Q: The target is a reverse transcriptase-like protein from a Candidatus Lokiarchaeota archaeon: MVEPLKIYIDGASRGNPGPASCAYLIQKDGKIIKKEARFLGKKTNNEAEYHGIIMALTRAKKYTNDIVYLHSDSQLAIRQLKGEYKVRAANLRMLFNRVKNLLENFENYKLFHLNRDDEFIKICDKMCNDTLDSQGF

The starting antibody Fv, with its heavy (HC) and light (LC) chains each numbered sequentially, is: VH: EVKLLESGGGLVQPGGSQKLSCAASGFTVRDSDMSWVRQAPGKGLEWIGEILNKRGKANYTPSLKDKFIISRDNAKNTLYLQMSKVRSEDTALYYCARETVYGLGYWGQGTTLTVSS VL: DIVMTQAAFSNPVTLGTSASISCRSSKSLSYLFGFSYLYWYLQKPGQSPQLLIYQTSNRASGVPDRFSSSGSGTDFTLRISRVEAEDVGVYYCAQFSRLRYTFGGGTKLEIK

Computed backbone of the complex, before any changes:
């Protein structure tokens, strides 16, 4: 029985576009095994979210080639990745294509939209805000 | 507008094979996770399995894994359910469904498979 | 191997009053003890199922606010305030874990 690697994402921007950050955490067997945040410079909220997904999936390759559950509170990003919304903006399409390519590294994956009240999403949100605060924004 | 239309049901003898179709419009099957769900007469819903978006990998309820094959034809925008060695307990209304951010959000009207002698 | 259990019938209710429908899982669906999500579907007479609730307590798009859901661990409840005639049907809970959905047996809502 193979347990999934669970990934939680948040992206933030202060001013849309504005100073932006992304964060992720990776959970396995009920424990957080990795978390990371990064300042992105000037980005939109949607760009920040996609950058967080890219950063997380790139790291996740070090832990598994098998099952990944990706969670985000961005309804737009998840719906785009599930084929429900078109990706119209050229910048988002480039990021979208990078995510789709990274997902091919895993045997199985599922994408979930979570409420912002989720415990792990809130951790990522705090990490994003702390990163922006540390940059003076 | 999203629409799903199942077909290919009907009467089948025990031990036979059958292939059900689900024609989709209003979205691209290749870009979606698609499921088959069945409902025996007077019974509840039973999830059979799914086929993942661009990857095309299928996942099944373990007890049904060897009975069903889910496939698709992206050029025809059509999902398929192949079944083999059908038995009377396979008599059911078969739905296809599209997974959305909310779960199985779009369902067809279903096609009925009847297995009898 | 998670089994979702529902009573086949609800207690009959009068139009305009509240109804409750219970769903129990054979194993805890606690978020921290492995991944799973709880959903509620309604199948009206002669119709295909429609999604009502995702992730335990969130209403799907277009679902009236008189539908609510709560629960944790093994016990989950769908509540319908001010039941209307259009709410008649069979209510299914479902969970997702280990790359598959599992439905409960369904509970038929009865109106006096």
């Amino acid at each position: 029985m193979v347990e999934p690697l669970k990934i939680y994402i948040d992206g933030a921007s202060r001013g849309n576009p504005g100073p932006a950050s992304c964060a992720y955490l990776i959970q396995k067997d009920g424990k957080i095994i990795k978390k990371e945040a990064r300042f992105l410079g000037k980005k939109t909220n949607n760009e920040a979210e996609y950058h967080g997904i890219i950063m997380a999936l790139t790291r996740a390759k070090k832990y598994t080639n098998d099952i990944v559950y990706l969670h985000s509170d961005s309804q737009l990003a998840i719906r785009q990745l599930k084929g429900e919304y078109k990706v119209r903006a050229a910048n988002l399409r480039m990021l979208f294509n990078r995510v789709k390519n990274l997902l091919e590294n895993f045997e199985n994956y599922k994408l979930f939209h979570l409420n912002r009240d989720d415990e792990f999403i809130k951790i990522c949100d705090k990490m994003c805000n702390d990163t922006l605060d540390s940059q003076g924004f | 507008e999203v629409k799903l239309l199942e077909s290919g049901g009907g009467l089948v003898q025990p031990g036979g094979s059958q292939k059900l179709s689900c024609a989709a419009s209003g979205f691209t099957v290749r870009d979606s996770d698609m499921s088959w769900v069945r409902q025996a007469p007077g019974k509840g819903l039973e999830w059979i399995g799914e086929i993942l978006n661009k990857r095309g990998k299928a996942n099944y309820t373990p007890s049904l894994k060897d009975k069903f094959i889910i496939s698709r034809d992206n050029a025809k925008n059509t999902l398929y359910l192949q079944m083999s060695k059908v038995r009377s307990e396979d008599t059911a209304l078969y739905y296809c469904a599209r997974e959305t951010v909310y779960g199985l959000g779009y369902w067809g009207q279903g096609t009925t498979l009847t297995v009898s002698s | 191997d998670i089994v979702m259990t529902q009573a086949a019938f609800s207690n009959p209710v009068t139009l305009g009053t509240s109804a409750s429908i219970s769903c129990r899982s054979s194993k805890s669906l606690s978020y921290l003890f492995g991944f799973s999500y709880l959903y509620w579907y309604l199948q009206k007479p002669g119709q295909s199922p429609q999604l009502l609730i995702y992730q335990t307590s969130n209403r799907a798009s277009g679902v009236p606010d008189r539908f609510s859901s709560s629960g944790s661990g093994t016990d989950f409840t769908l509540r319908i305030s001010r039941v209307e005639a259009e709410d008649v049907g069979v209510y299914y809970c479902a969970q997702f874990s280990r790359l598959r959905y599992t439905f409960g047996g369904g509970t038929k809502l009865e109106i006096k």

A: All structures and binding effects here are computed, not measured.

Q: What does HC E50D/LC Y54E do?

A: Predicted affinity is far lower, so the baseline stays. HC E50 in CDR-H2 forms a salt bridge with target K110, and framework residue LC Y54 grazes target H113. A shorter acid might not reach the lysine, but the variant has no reliable pose to show which substitution matters.

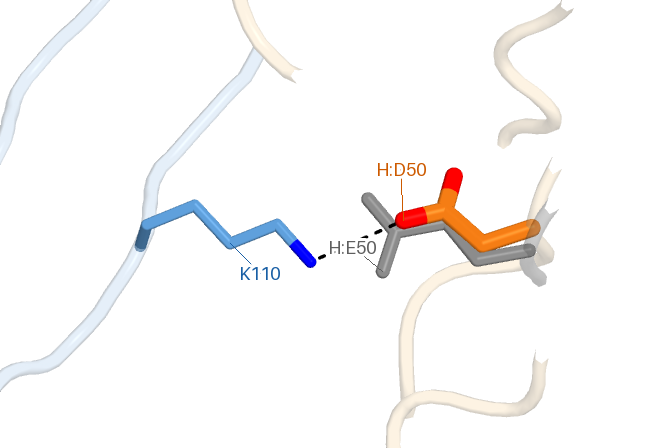
HC E50D beside target K110, with the old side chain gray, the new one orange and target residues blue. The close-ups each come from a single predicted structure, whose polar contacts are dashed; the description keeps to bonds found in a majority of the models.

Q: What about HC L52Q/LC Y31V?

A: The calculation favors it, and it becomes the baseline. HC L52 only brushes target N108 and K110, whereas glutamine hydrogen-bonds to N108 and the Y109 backbone. LC 31 skims target K6 either way. An amide plausibly suits this polar strand, though the substitutions are not separated.

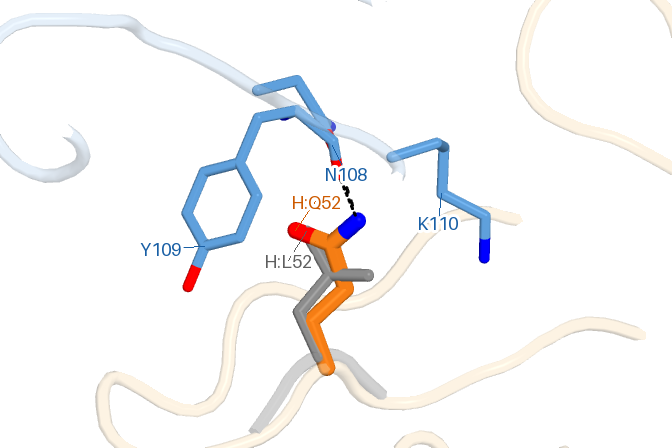
HC L52Q with target N108, Y109 and K110.

Q: And LC S30T/L99T?

A: It is far inferior by the score and is dropped. LC S30 has no lasting target contact, while LC L99 in CDR-L3 rests against target I67 and N108. Smaller, more polar threonine may cover that patch poorly, but no dependable pose emerges to confirm it.

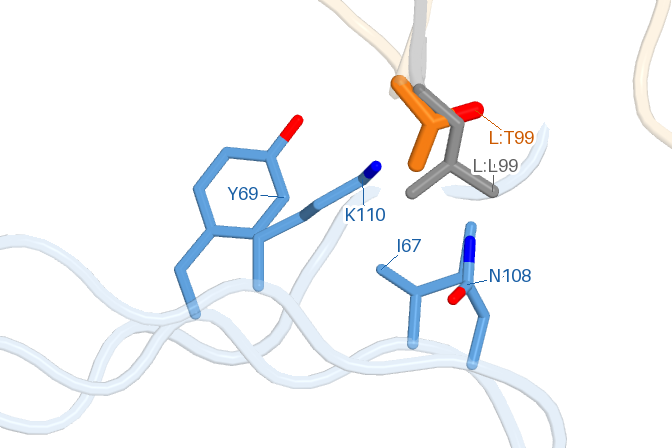
LC L99T with target I67, Y69, N108 and K110.

Q: How does HC Q52L/T100H fare?

A: Predicted affinity is lower, and the baseline holds. Restoring leucine trades the hydrogen bonds to target N108 and Y109 for packing on N108. In CDR-H3, HC T100 sits against target E84, while histidine only grazes K82 and E84. Either loss could contribute.

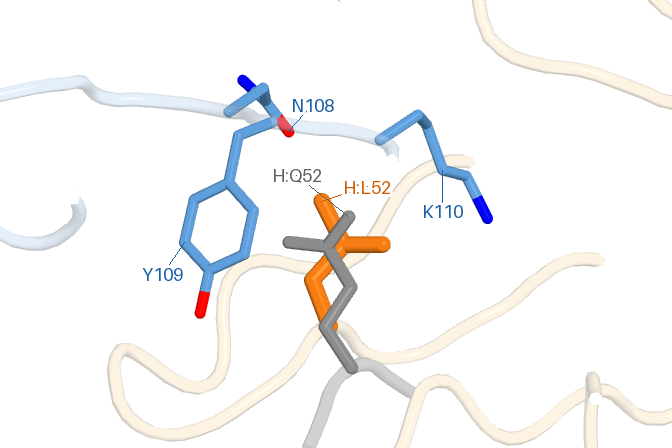
HC Q52L with target N108, Y109 and K110.

Q: What happens with HC R55N?

A: The calculation strongly disfavors it, so arginine stays. From CDR-H2, it makes a salt bridge with target E104, hydrogen-bonds to the F106 and E107 backbone, and lies against Y109. Asparagine merely brushes E107, probably lacking both the reach and the charge for this acidic patch.

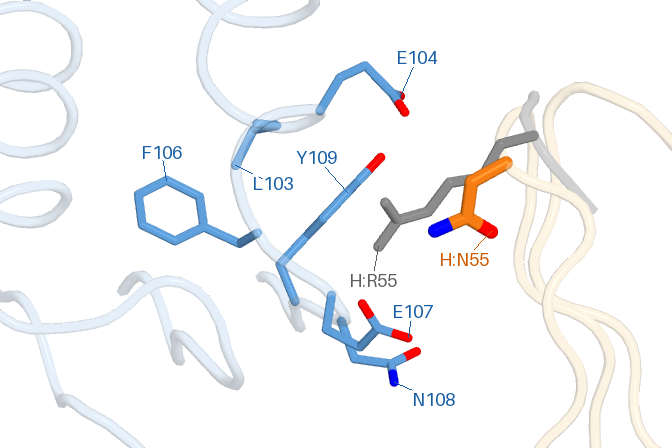
HC R55N with target E104, F106, E107 and Y109.

Q: And LC N58S, in CDR-L2?

A: This variant is superior by the score and is carried forward. Asparagine's hydrogen bond to target N115 gives way to a faint contact from serine, and HC E99 loses its salt bridge to target K110. The contacts do not explain the gain.

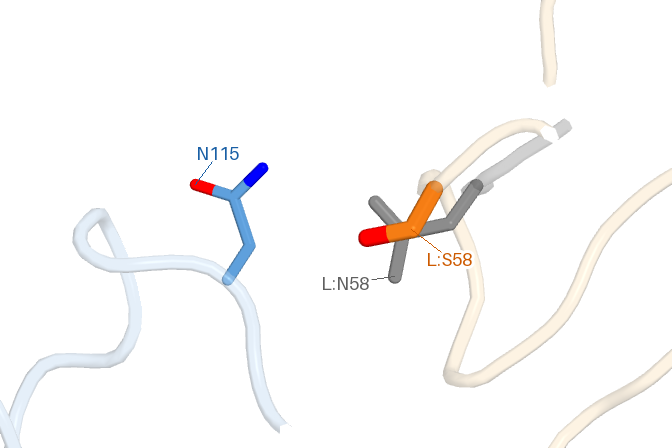
LC N58S beside target N115.

Q: What does HC D31Y do in CDR-H1?

A: Predicted affinity is much lower, so aspartate remains. Both side chains only skim target K82 and G83. Elsewhere, salt bridges to target K82 and K110 appear, while hydrogen bonds to Y109, R79 and D118 vanish. Removing an acid near K82 or adding bulk may be costly, but the cause is unclear.

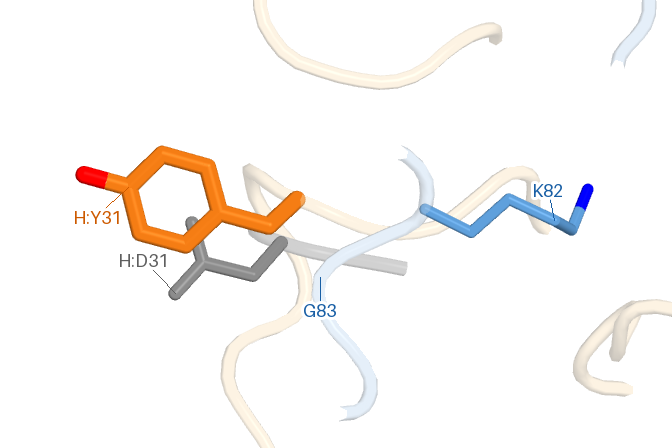
HC D31Y with target K82 and G83.

Q: How about HC V101S?

A: By the score it is far inferior, and it is set aside. Valine, in CDR-H3, nestles against target I78, R79 and H113. Serine keeps the backbone hydrogen bond to target E84 and adds one from its hydroxyl, but gives up that packing. LC Y54 also loses its hold on target H113. Filling this site seems to matter more than an extra hydrogen bond.

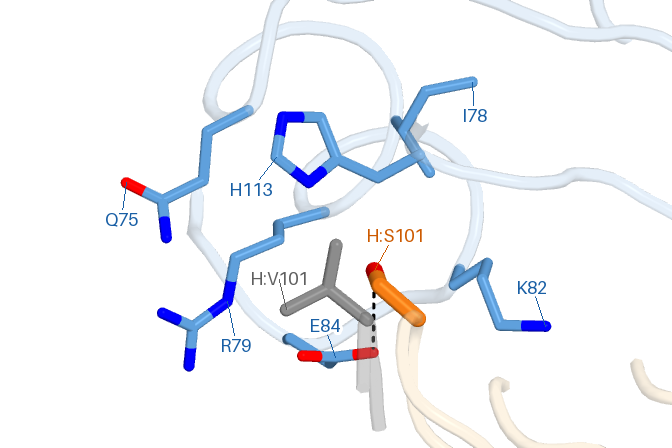
HC V101S with target I78, R79, E84 and H113.

Q: What comes of HC D33T/N53P?

A: The pair is favored by the calculation and joins the baseline. HC D33 in CDR-H1 makes a salt bridge with target K110, which threonine hardly reaches, but HC E99 regains its own bridge to that lysine. HC N53 grazes target L81, K82, K100 and Y109, and proline only Y109. Proline may stiffen CDR-H2, or K110 may have had more acids nearby than it needs; neither substitution can be credited alone.

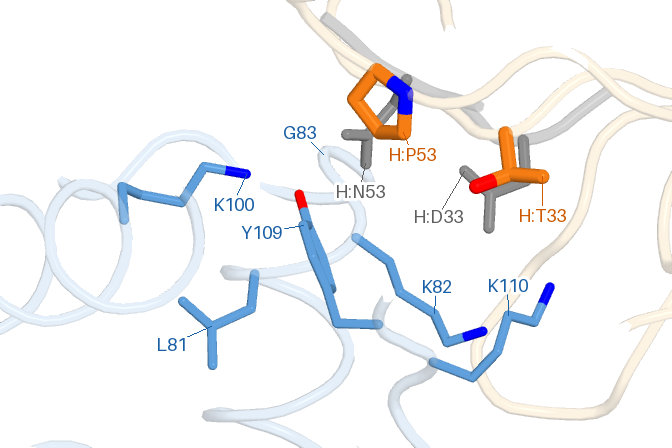
HC D33T/N53P with target L81, K82, Y109 and K110.

Q: And HC T33F?

A: Predicted affinity is higher, making this the baseline. Where threonine just brushes target K110, phenylalanine packs along Y109, K110 and L111. HC E99 also settles against target K82, and HC V101 against Q75. The broad ring probably covers strand surface that threonine and aspartate leave open.

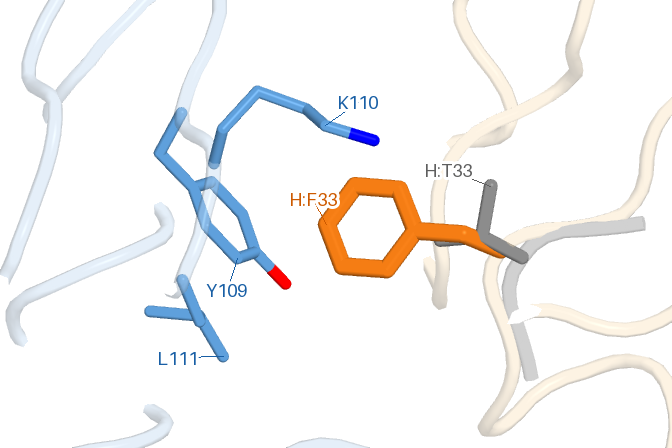
HC T33F with target Y109, K110 and L111.

Q: What about HC F33I/K57Y?

A: It is heavily disfavored by the calculation and is not kept. The variant replaces both the ring on target Y109 to L111 and a CDR-H2 lysine resting on target N108. Branched isoleucine may fit poorly, or tyrosine may crowd its neighbors, but no trustworthy pose is available to decide.

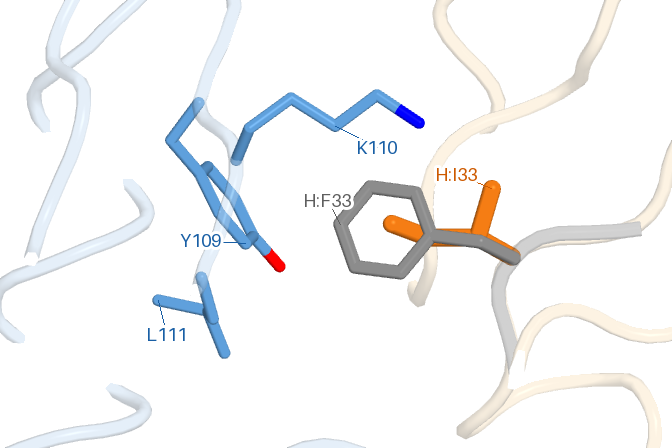
HC F33I with target Y109, K110 and L111.

Q: How does LC Y39V do?

A: It is inferior by the score, so tyrosine stays. This CDR-L1 residue only grazes target F112, and valine makes no persistent contact. LC Q55 gains a hydrogen bond to the target H113 backbone, but packing loosens at target K82, E84 and D117. The tyrosine may act indirectly, bracing nearby loops.

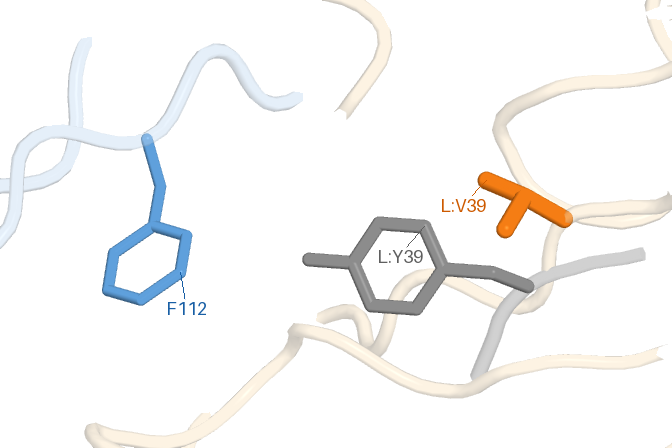
LC Y39V beside target F112.

Q: What happens with HC V101D/Y102L?

A: Predicted affinity is lower, leaving the baseline unchanged. Aspartate keeps much of valine's packing and adds hydrogen bonds to target Q75 and H113 and a salt bridge with R79, but it lies close to the like-charged E84. Leucine exchanges tyrosine's hydrogen bonds to target Q75 and R79 for packing on H113. Repulsion, the cost of burying a charge or the missing tyrosine could each outweigh the new bonds.

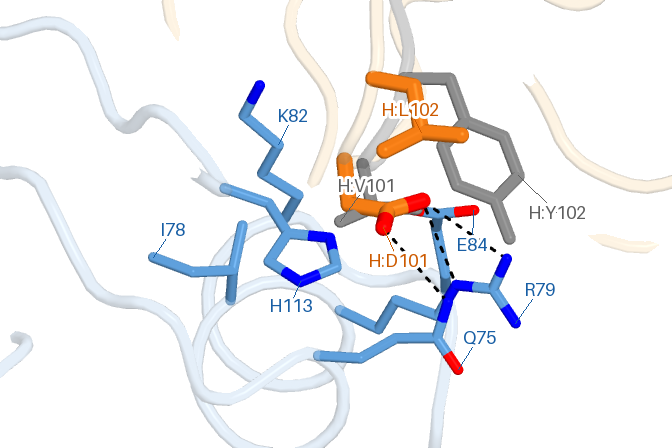
HC V101D/Y102L with target Q75, R79, E84 and H113.

Q: And LC Y39M?

A: The calculation disfavors it, and tyrosine is retained. Like valine, methionine loses the light touch on target F112, and LC F35 again slips off target D117, this time also losing its hydrogen bond to D118. A longer nonpolar chain apparently cannot replace the support that tyrosine gives.

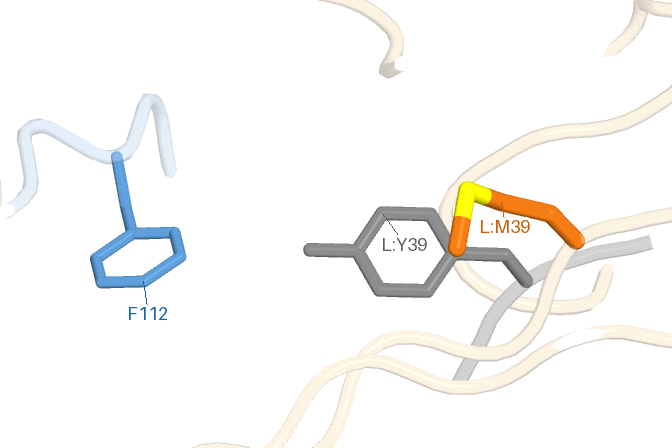
LC Y39M beside target F112.

Q: Which design is best overall?

A: The baseline carrying HC D33F/L52Q/N53P and LC Y31V/N58S, which has a confidently modelled interface and far higher predicted affinity than the start: VH: EVKLLESGGGLVQPGGSQKLSCAASGFTVRDSFMSWVRQAPGKGLEWIGEIQPKRGKANYTPSLKDKFIISRDNAKNTLYLQMSKVRSEDTALYYCARETVYGLGYWGQGTTLTVSS VL: DIVMTQAAFSNPVTLGTSASISCRSSKSLSVLFGFSYLYWYLQKPGQSPQLLIYQTSSRASGVPDRFSSSGSGTDFTLRISRVEAEDVGVYYCAQFSRLRYTFGGGTKLEIK

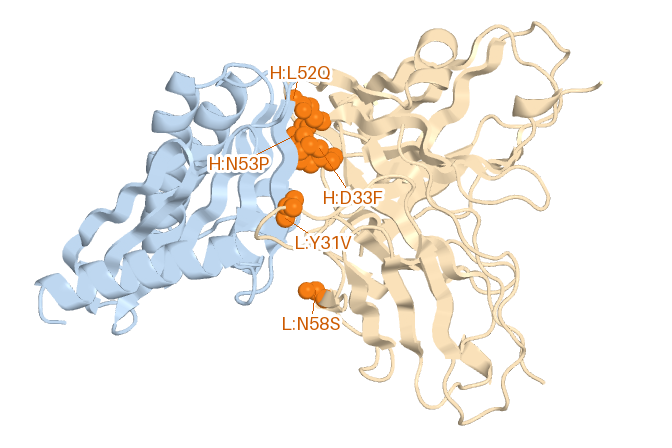
The final complex, with the target pale blue, the binder pale orange and side chains differing from the start as orange spheres.

Q: What does this target want from a binder?

A: The predictions favor an aromatic ring at HC 33 over target Y109 to L111, a long cation at HC 55 for target E104 and E107, and a compact hydrophobic side chain at HC 101 against target I78, R79 and H113. They also favor serine at LC 58 and tyrosine at LC 39, despite little direct contact.

With less certainty, since these change only in pairs, they favor glutamate at HC 50 for target K110, glutamine at HC 52 beside the strand, tyrosine at HC 102 for target Q75 and R79, and leucine at LC 99 on target I67. Untested but prominent in the model are HC E99, bridging target K82 and K110, and LC Y37 and LC F96, covering target Y69 and F112.

The predictions argue against shortening HC R55, making HC 101 polar, placing tyrosine at HC 31, or assuming that more hydrogen bonds mean a better design.